Sequence edits in a minibinder against ribosomal protein bS6

The binder covered a face of β-strands and adjoining loops on small ribosomal subunit protein bS6 from Actinomycetota. This surface combined exposed hydrophobic and aromatic side chains with acidic and basic ones. All structures and binding effects described here were computed, and none was measured.

Target sequence: MRKYEVMVIIDSDVDERQVPALVEKHLETITKGGGTVDNNDLWGRRRLAYDINKKSEGIYAVLRITAEPAVVQEMDRLMGIDEAIVRTKVLRVEEPKKSKDKDKDSKESKAVKSED

Starting sequence of the 77-residue binder: GPADEAALRGDLRTFRREYPREFQIYLKLRRTPEYQRMSAADKRAAILLLVILSEAAGDRYSDDEIVAAVLAVMRGQ

Here is the predicted structure of the unmutated complex.
Amino acid sequence: MRKYEVMVIIDSDVDERQVPALVEKHLETITKGGGTVDNNDLWGRRRLAYDINKKSEGIYAVLRITAEPAVVQEMDRLMGIDEAIVRTKVLRVEEPKKSKDKDKDSKESKAVKSED
Amino acid sequence: GPADEAALRGDLRTFRREYPREFQIYLKLRRTPEYQRMSAADKRAAILLLVILSEAAGDRYSDDEIVAAVLAVMRGQ
Repeated sequence: MRKYEVMVIIDSDVDERQVPALVEKHLETITKGGGTVDNNDLWGRRRLAYDINKKSEGIYAVLRITAEPAVVQEMDRLMGIDEAIVRTKVLRVEEPKKSKDKDKDSKESKAVKSED
Repeated sequence: GPADEAALRGDLRTFRREYPREFQIYLKLRRTPEYQRMSAADKRAAILLLVILSEAAGDRYSDDEIVAAVLAVMRGQ
């Protein structure tokens, strides 16, 4: 499994009260695929200096997840066809070095690569 | 902390490989005091936002304008 950070921009016409449920719906793809949701950071509505898809604002979320690459790709694909979602971007994240955490096997750490 | 900054350097290698054009814009972003003050988590979010805004900009906006747009979103609510 790999750590990912995903930025999601949701259509500003979506009721902000509906956004948690919309995001949770997509995060179910992660959990059904055996992954975990490490953090769901809802930023709320923000303006842009210039338009994305003719919108000058959007509703932003940053998702931090641990999953197999294929599971993340499937969530990203489903978000791409969801008309409520303007844009997504996925970044694979390196694990922070842990000076006191010993539950991580060094063999696992060195072998955990999906895109190198 | 130092561990968080080391993880961010690894993330930047992946970013440069996957988004080489946006990495050039990132070199401008990273020089700003606003970016330098961000936590590692906020720096990663700013990089994702940079990719989104660069793709949306096409040829319409300069690299400096894209950096300004990233910073405006990071400041806002």

In the starting model, binder helix 4 lay across the strands around target Met7 and Lys89. Helix 5 met target Trp43, Arg46, Tyr50 and Tyr60, while helix 1 reached target Val93 and Glu94. Each mutant was compared with the parent sequence, meaning the best design at that point.

D4E+P33A was predicted to improve binding, and both edits entered the parent sequence. In helix 1, Asp4 had made no stable contact, whereas the longer glutamate grazed target Pro96, and binder Ala7 settled against target Glu94. Position 33 in helix 3 stayed off the interface. The new contacts pointed to helix 1, but the edits were not tested separately.

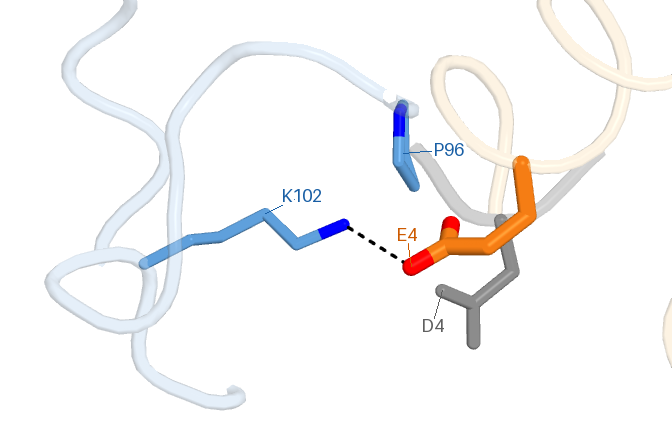
D4E near target Pro96 and Lys102, with the old side chain in gray, the new one in orange and target residues in blue. The close-ups each come from a single predicted structure, whose polar contacts are dashed; the text follows the consensus of the predictions, so the two can differ.

With L48F+Y61W, predicted affinity fell sharply. Phe48 in helix 4 kept the leucine's contacts with target Glu5, Met7, Lys89 and Leu91 and added Val6. Loop residue 61, disengaged in the parent sequence, now met target Tyr50 and Ile52 and hydrogen-bonded to the Asp51 backbone. Helix 1, however, lost contacts with target Val93 and Glu94. One or both larger rings may have disturbed the binder's seating, and the pair was discarded.

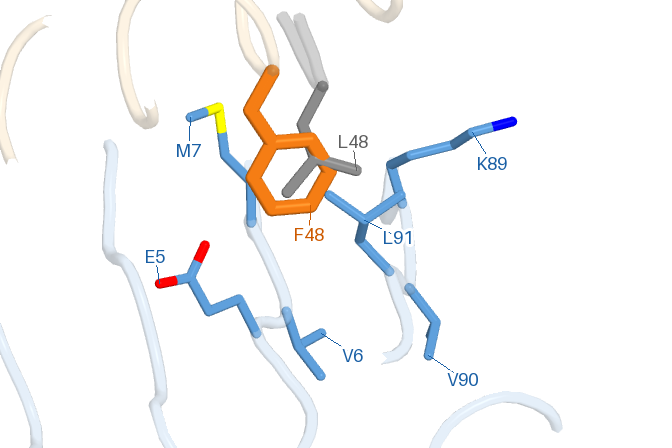
L48F among target Glu5, Val6, Met7, Lys89, Val90 and Leu91.

L53M+R60K left predicted affinity about the same and was not kept. In helix 4, Leu53 had rested on target Ile52, while methionine instead lay against target Tyr50 and made a backbone hydrogen bond to it, plausibly an even exchange. Loop position 60 had no lasting contact with either basic side chain.

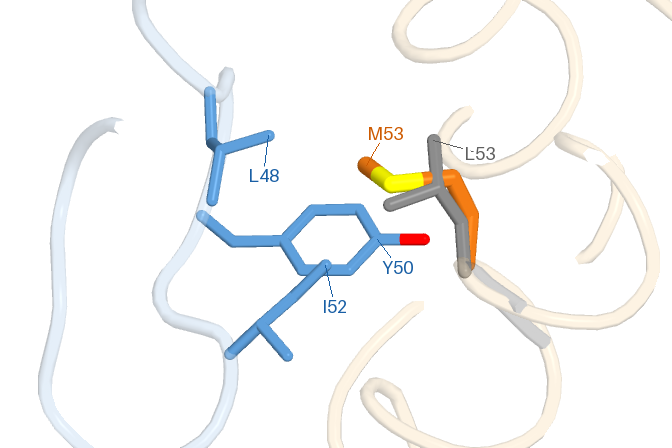
L53M with target Leu48, Tyr50 and Ile52, the old binder superimposed on the new pose.

The modelled interface deteriorated markedly with Y19E. This loop tyrosine had only brushed target Lys89, and glutamate made no stable contact despite its complementary charge. So light a contact did not explain the size of the loss, although the ring may have helped support the binder's own fold.

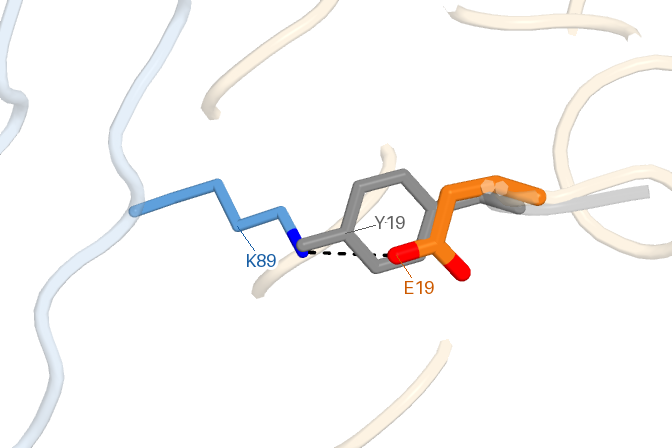
Y19E beside target Lys89.

A41Q had no clear effect on predicted binding and was not retained. Ala41 in helix 4 had skimmed target Glu5 and Arg64. Glutamine leaned on Arg64, and binder Arg44 no longer sat near that like charge, but these apparently useful changes brought no net benefit.

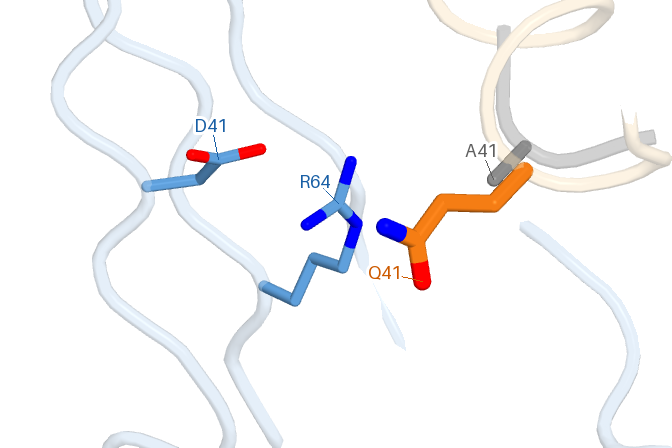
A41Q near target Asp41 and Arg64.

R44V was predicted to impair binding. Arg44 in helix 4 had formed a salt bridge with target Glu5 and touched Val93. The short, neutral valine still contacted Glu5 but could not pair with its charge, and no longer reached Val93. These interactions evidently outweighed any repulsion between the arginine and target Arg64.

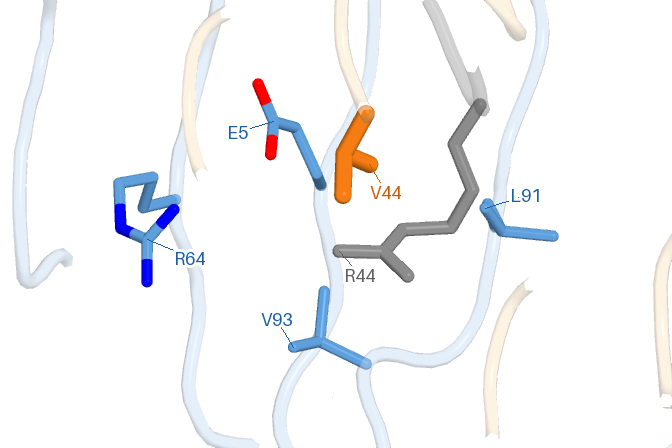
R44V with target Glu5, Arg64, Leu91 and Val93.

Predicted affinity fell in the R13D+A57R mutant. In helix 1, Arg13 had lightly touched target Glu94, whereas aspartate made no contact and may have been repelled by that acidic loop. At the previously disengaged position 57 in helix 4, arginine reached target Tyr50, while binder Leu53 lost target Ile52. Either edit could have been responsible.

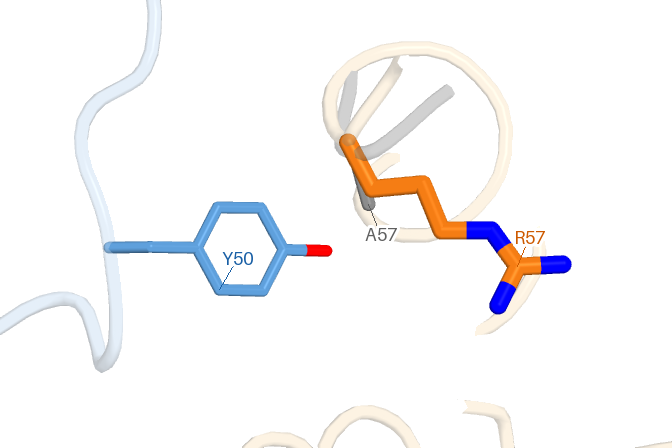
A57R beside target Tyr50, the old binder superimposed on the new pose.

F23W improved the modelled interface and was carried forward. Neither ring at this helix 2 position made a persistent target contact, so the contacts did not explain the gain. The larger indole may have acted indirectly, by steadying the binder's helices.

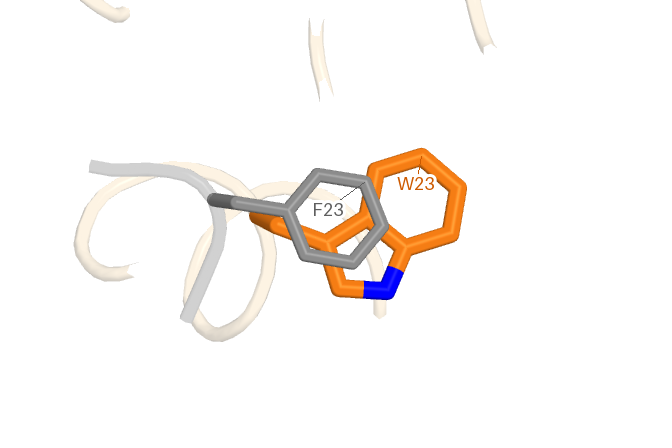
F23W, with no target residue close enough to be drawn.

Against the new parent sequence, A45V+A69P lowered predicted affinity. Val45 in helix 4 kept target Trp43 and added Val62, but lost the alanine's backbone hydrogen bond to target Glu5. Residue 69 in helix 5 shifted from target Tyr50 to Ala49, and binder Leu53 lost its backbone hydrogen bond to Tyr50. Valine and especially proline suit helices less well than alanine, so local distortion was a plausible cause.

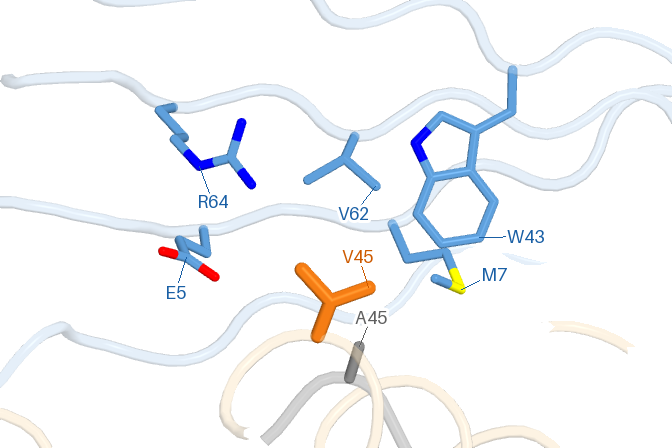
A45V among target Glu5, Met7, Trp43, Val62 and Arg64.

E55L was predicted to impair binding severely. Glu55 in helix 4 had formed a salt bridge with target Lys89, which leucine merely grazed. New contacts from the binder's C-terminal end to target Arg46 and Arg47 did not compensate, suggesting that this basic patch needed an acidic partner.

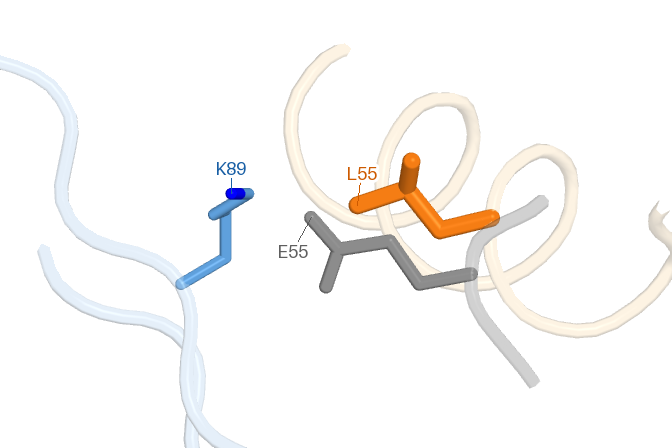
E55L beside target Lys89.

With G76L, the modelled interface deteriorated. Leucine in the terminal loop turned a glancing contact with target Arg46 into a firmer one, but binder Met74 lost its backbone hydrogen bond to that residue. Glycine's flexibility may have allowed the geometry that this bond required.

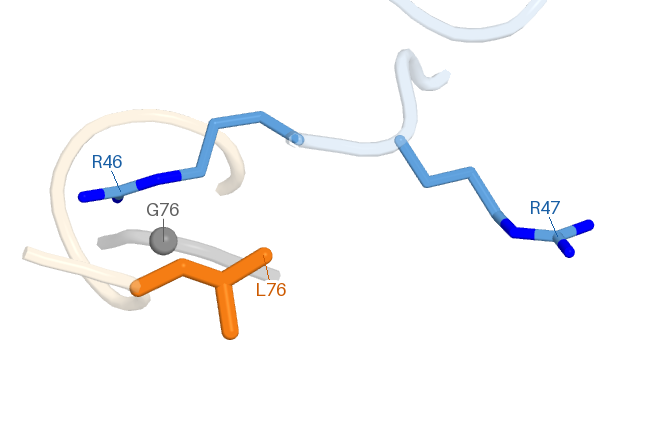
G76L near target Arg46 and Arg47.

D11W+E55Q reduced predicted affinity. In helix 1, tryptophan gave up the aspartate's hydrogen bond to the target Glu94 backbone, kept Val93 and gained Leu91. Gln55 lost the salt bridge to target Lys89 and only skimmed it. This agreed with E55L in suggesting a need for negative charge there, although the tryptophan's own effect could not be separated.

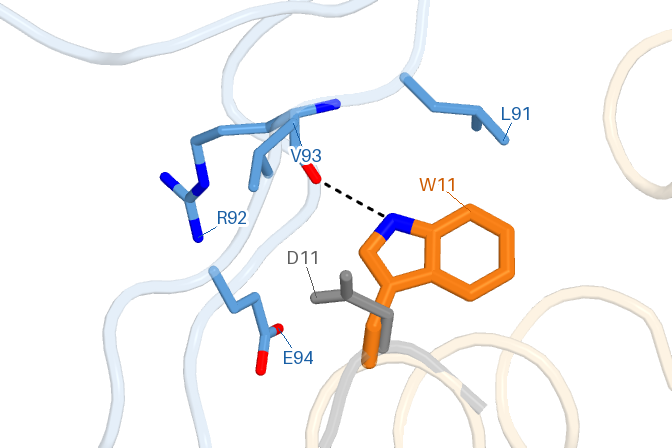
D11W with target Leu91, Arg92, Val93 and Glu94, the old binder superimposed on the new pose.

For A69L, predicted affinity fell. Both side chains at this helix 5 position touched target Tyr50, but in the mutant binder Leu53 lost its backbone hydrogen bond to that tyrosine, and Ala57 lost contact with it. The same bond had disappeared in the Pro69 mutant, suggesting that alanine best let Tyr50 settle between helices 4 and 5.

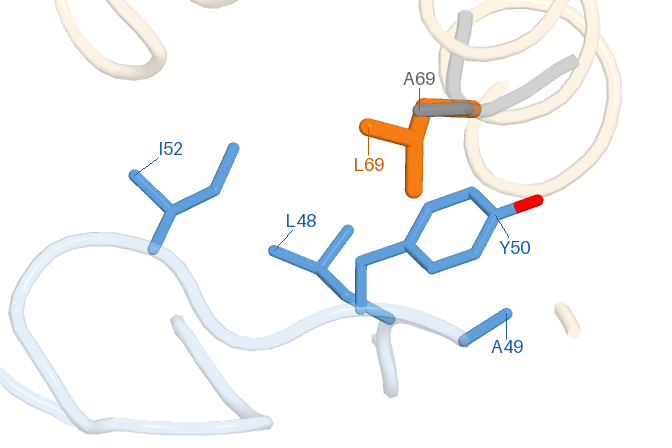
A69L with target Leu48, Ala49, Tyr50 and Ile52.

D11M raised predicted affinity greatly and joined the parent sequence. Methionine exchanged the aspartate's contacts with target Val93 and the Glu94 backbone for packing against Glu5 and Leu91. Elsewhere in helix 1, Glu4 formed a salt bridge with target Arg64, Arg13 formed one with target Glu94, and Gly10 bonded backbone to backbone with Glu94. A flexible nonpolar chain probably suited the Leu91 surface and let the helix reseat. Tryptophan had also reached Leu91, but without these accompanying bonds.

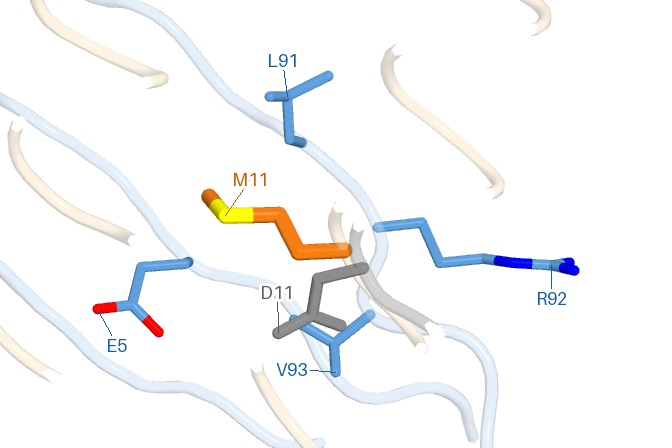
D11M with target Glu5, Leu91, Arg92 and Val93, the old binder superimposed on the new pose.

R13K+A45M caused a large fall in predicted affinity. Lys13 still touched target Glu94 but lost the arginine's salt bridge and its contact with Val112. Met45 added target Val62 to the alanine's Trp43 contact, while binder Leu48 lost target Val6. The missing salt bridge, crowding at position 45, or both could have accounted for the result.

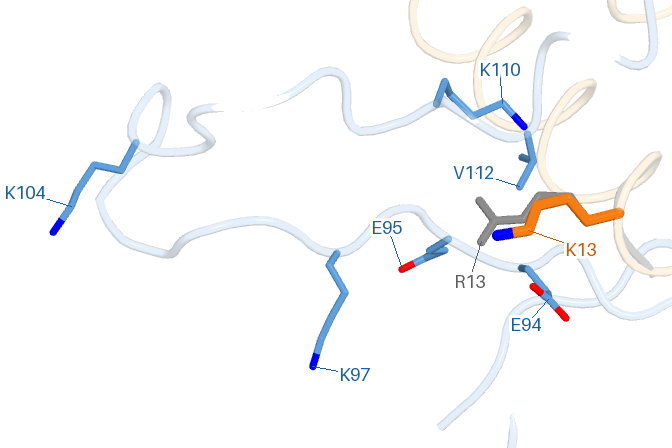
R13K with target Glu94, Glu95, Lys97, Lys104, Lys110 and Val112.

L53F+M74Q left predicted binding essentially unchanged and was not adopted. Phe53 kept the leucine's contacts with target Tyr50 and Ile52, without the backbone hydrogen bond. In helix 5, Met74 had lain against target Trp43 and made a backbone hydrogen bond to Arg46, and glutamine only brushed both. A new contact between binder Leu49 and target Tyr60 may have offset these losses.

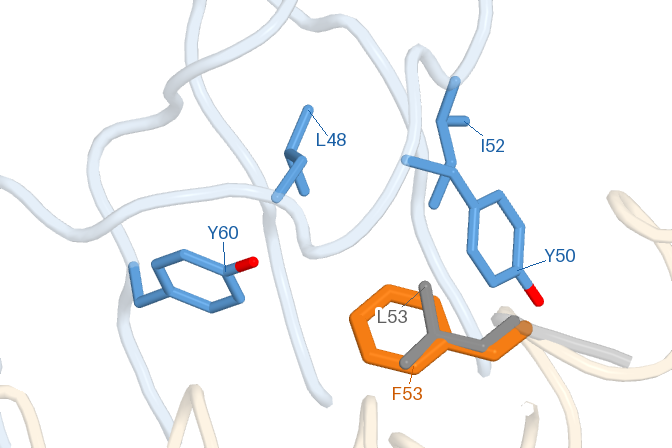
L53F among target Leu48, Tyr50, Ile52 and Tyr60.

The best design overall was D4E+D11M+F23W+P33A. Its interface was modelled with confidence, and its predicted binding was far better than that of the starting design. In this model, binder Tyr19 hydrogen-bonded to target Lys89 and touched Leu91, and Trp23 reached target Glu115.

Final sequence: GPAEEAALRGMLRTFRREYPREWQIYLKLRRTAEYQRMSAADKRAAILLLVILSEAAGDRYSDDEIVAAVLAVMRGQ

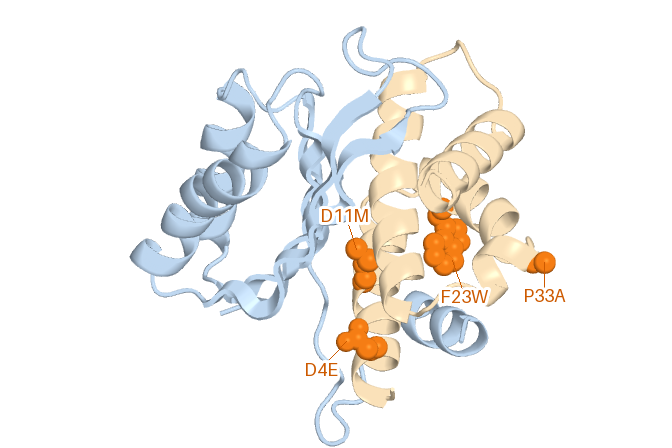
The final complex, with the target in pale blue, the binder in pale orange and side chains that differ from the start as orange spheres.

The predictions favored a binder whose helix 4 laid aliphatic residues (Leu48, Leu49, Val51 and Ile52) over the strands around target Met7 and Lys89. Complementary charges flanked this core, with binder Arg44 facing target Glu5 and binder Glu55 facing target Arg87 and Lys89. In helix 1, they favored a flexible hydrophobic methionine at position 11 against target Leu91, accompanied by salt bridges from Glu4 and Arg13. Binder Tyr19, Trp23, Ala69 and Gly76 were each preferred to the alternatives tried, whereas positions 41, 53 and 74 appeared tolerant.

The clearest changes to avoid in the binder were removing the charge at 44 or 55, replacing the ring at 19 with an acid, and enlarging 69 or 76. Added bulk at 45, 48, 57 or 61 and replacement of Arg13 were also disfavored, though only in paired edits. Extra contacts alone often failed to raise predicted affinity when existing salt bridges or backbone hydrogen bonds were lost.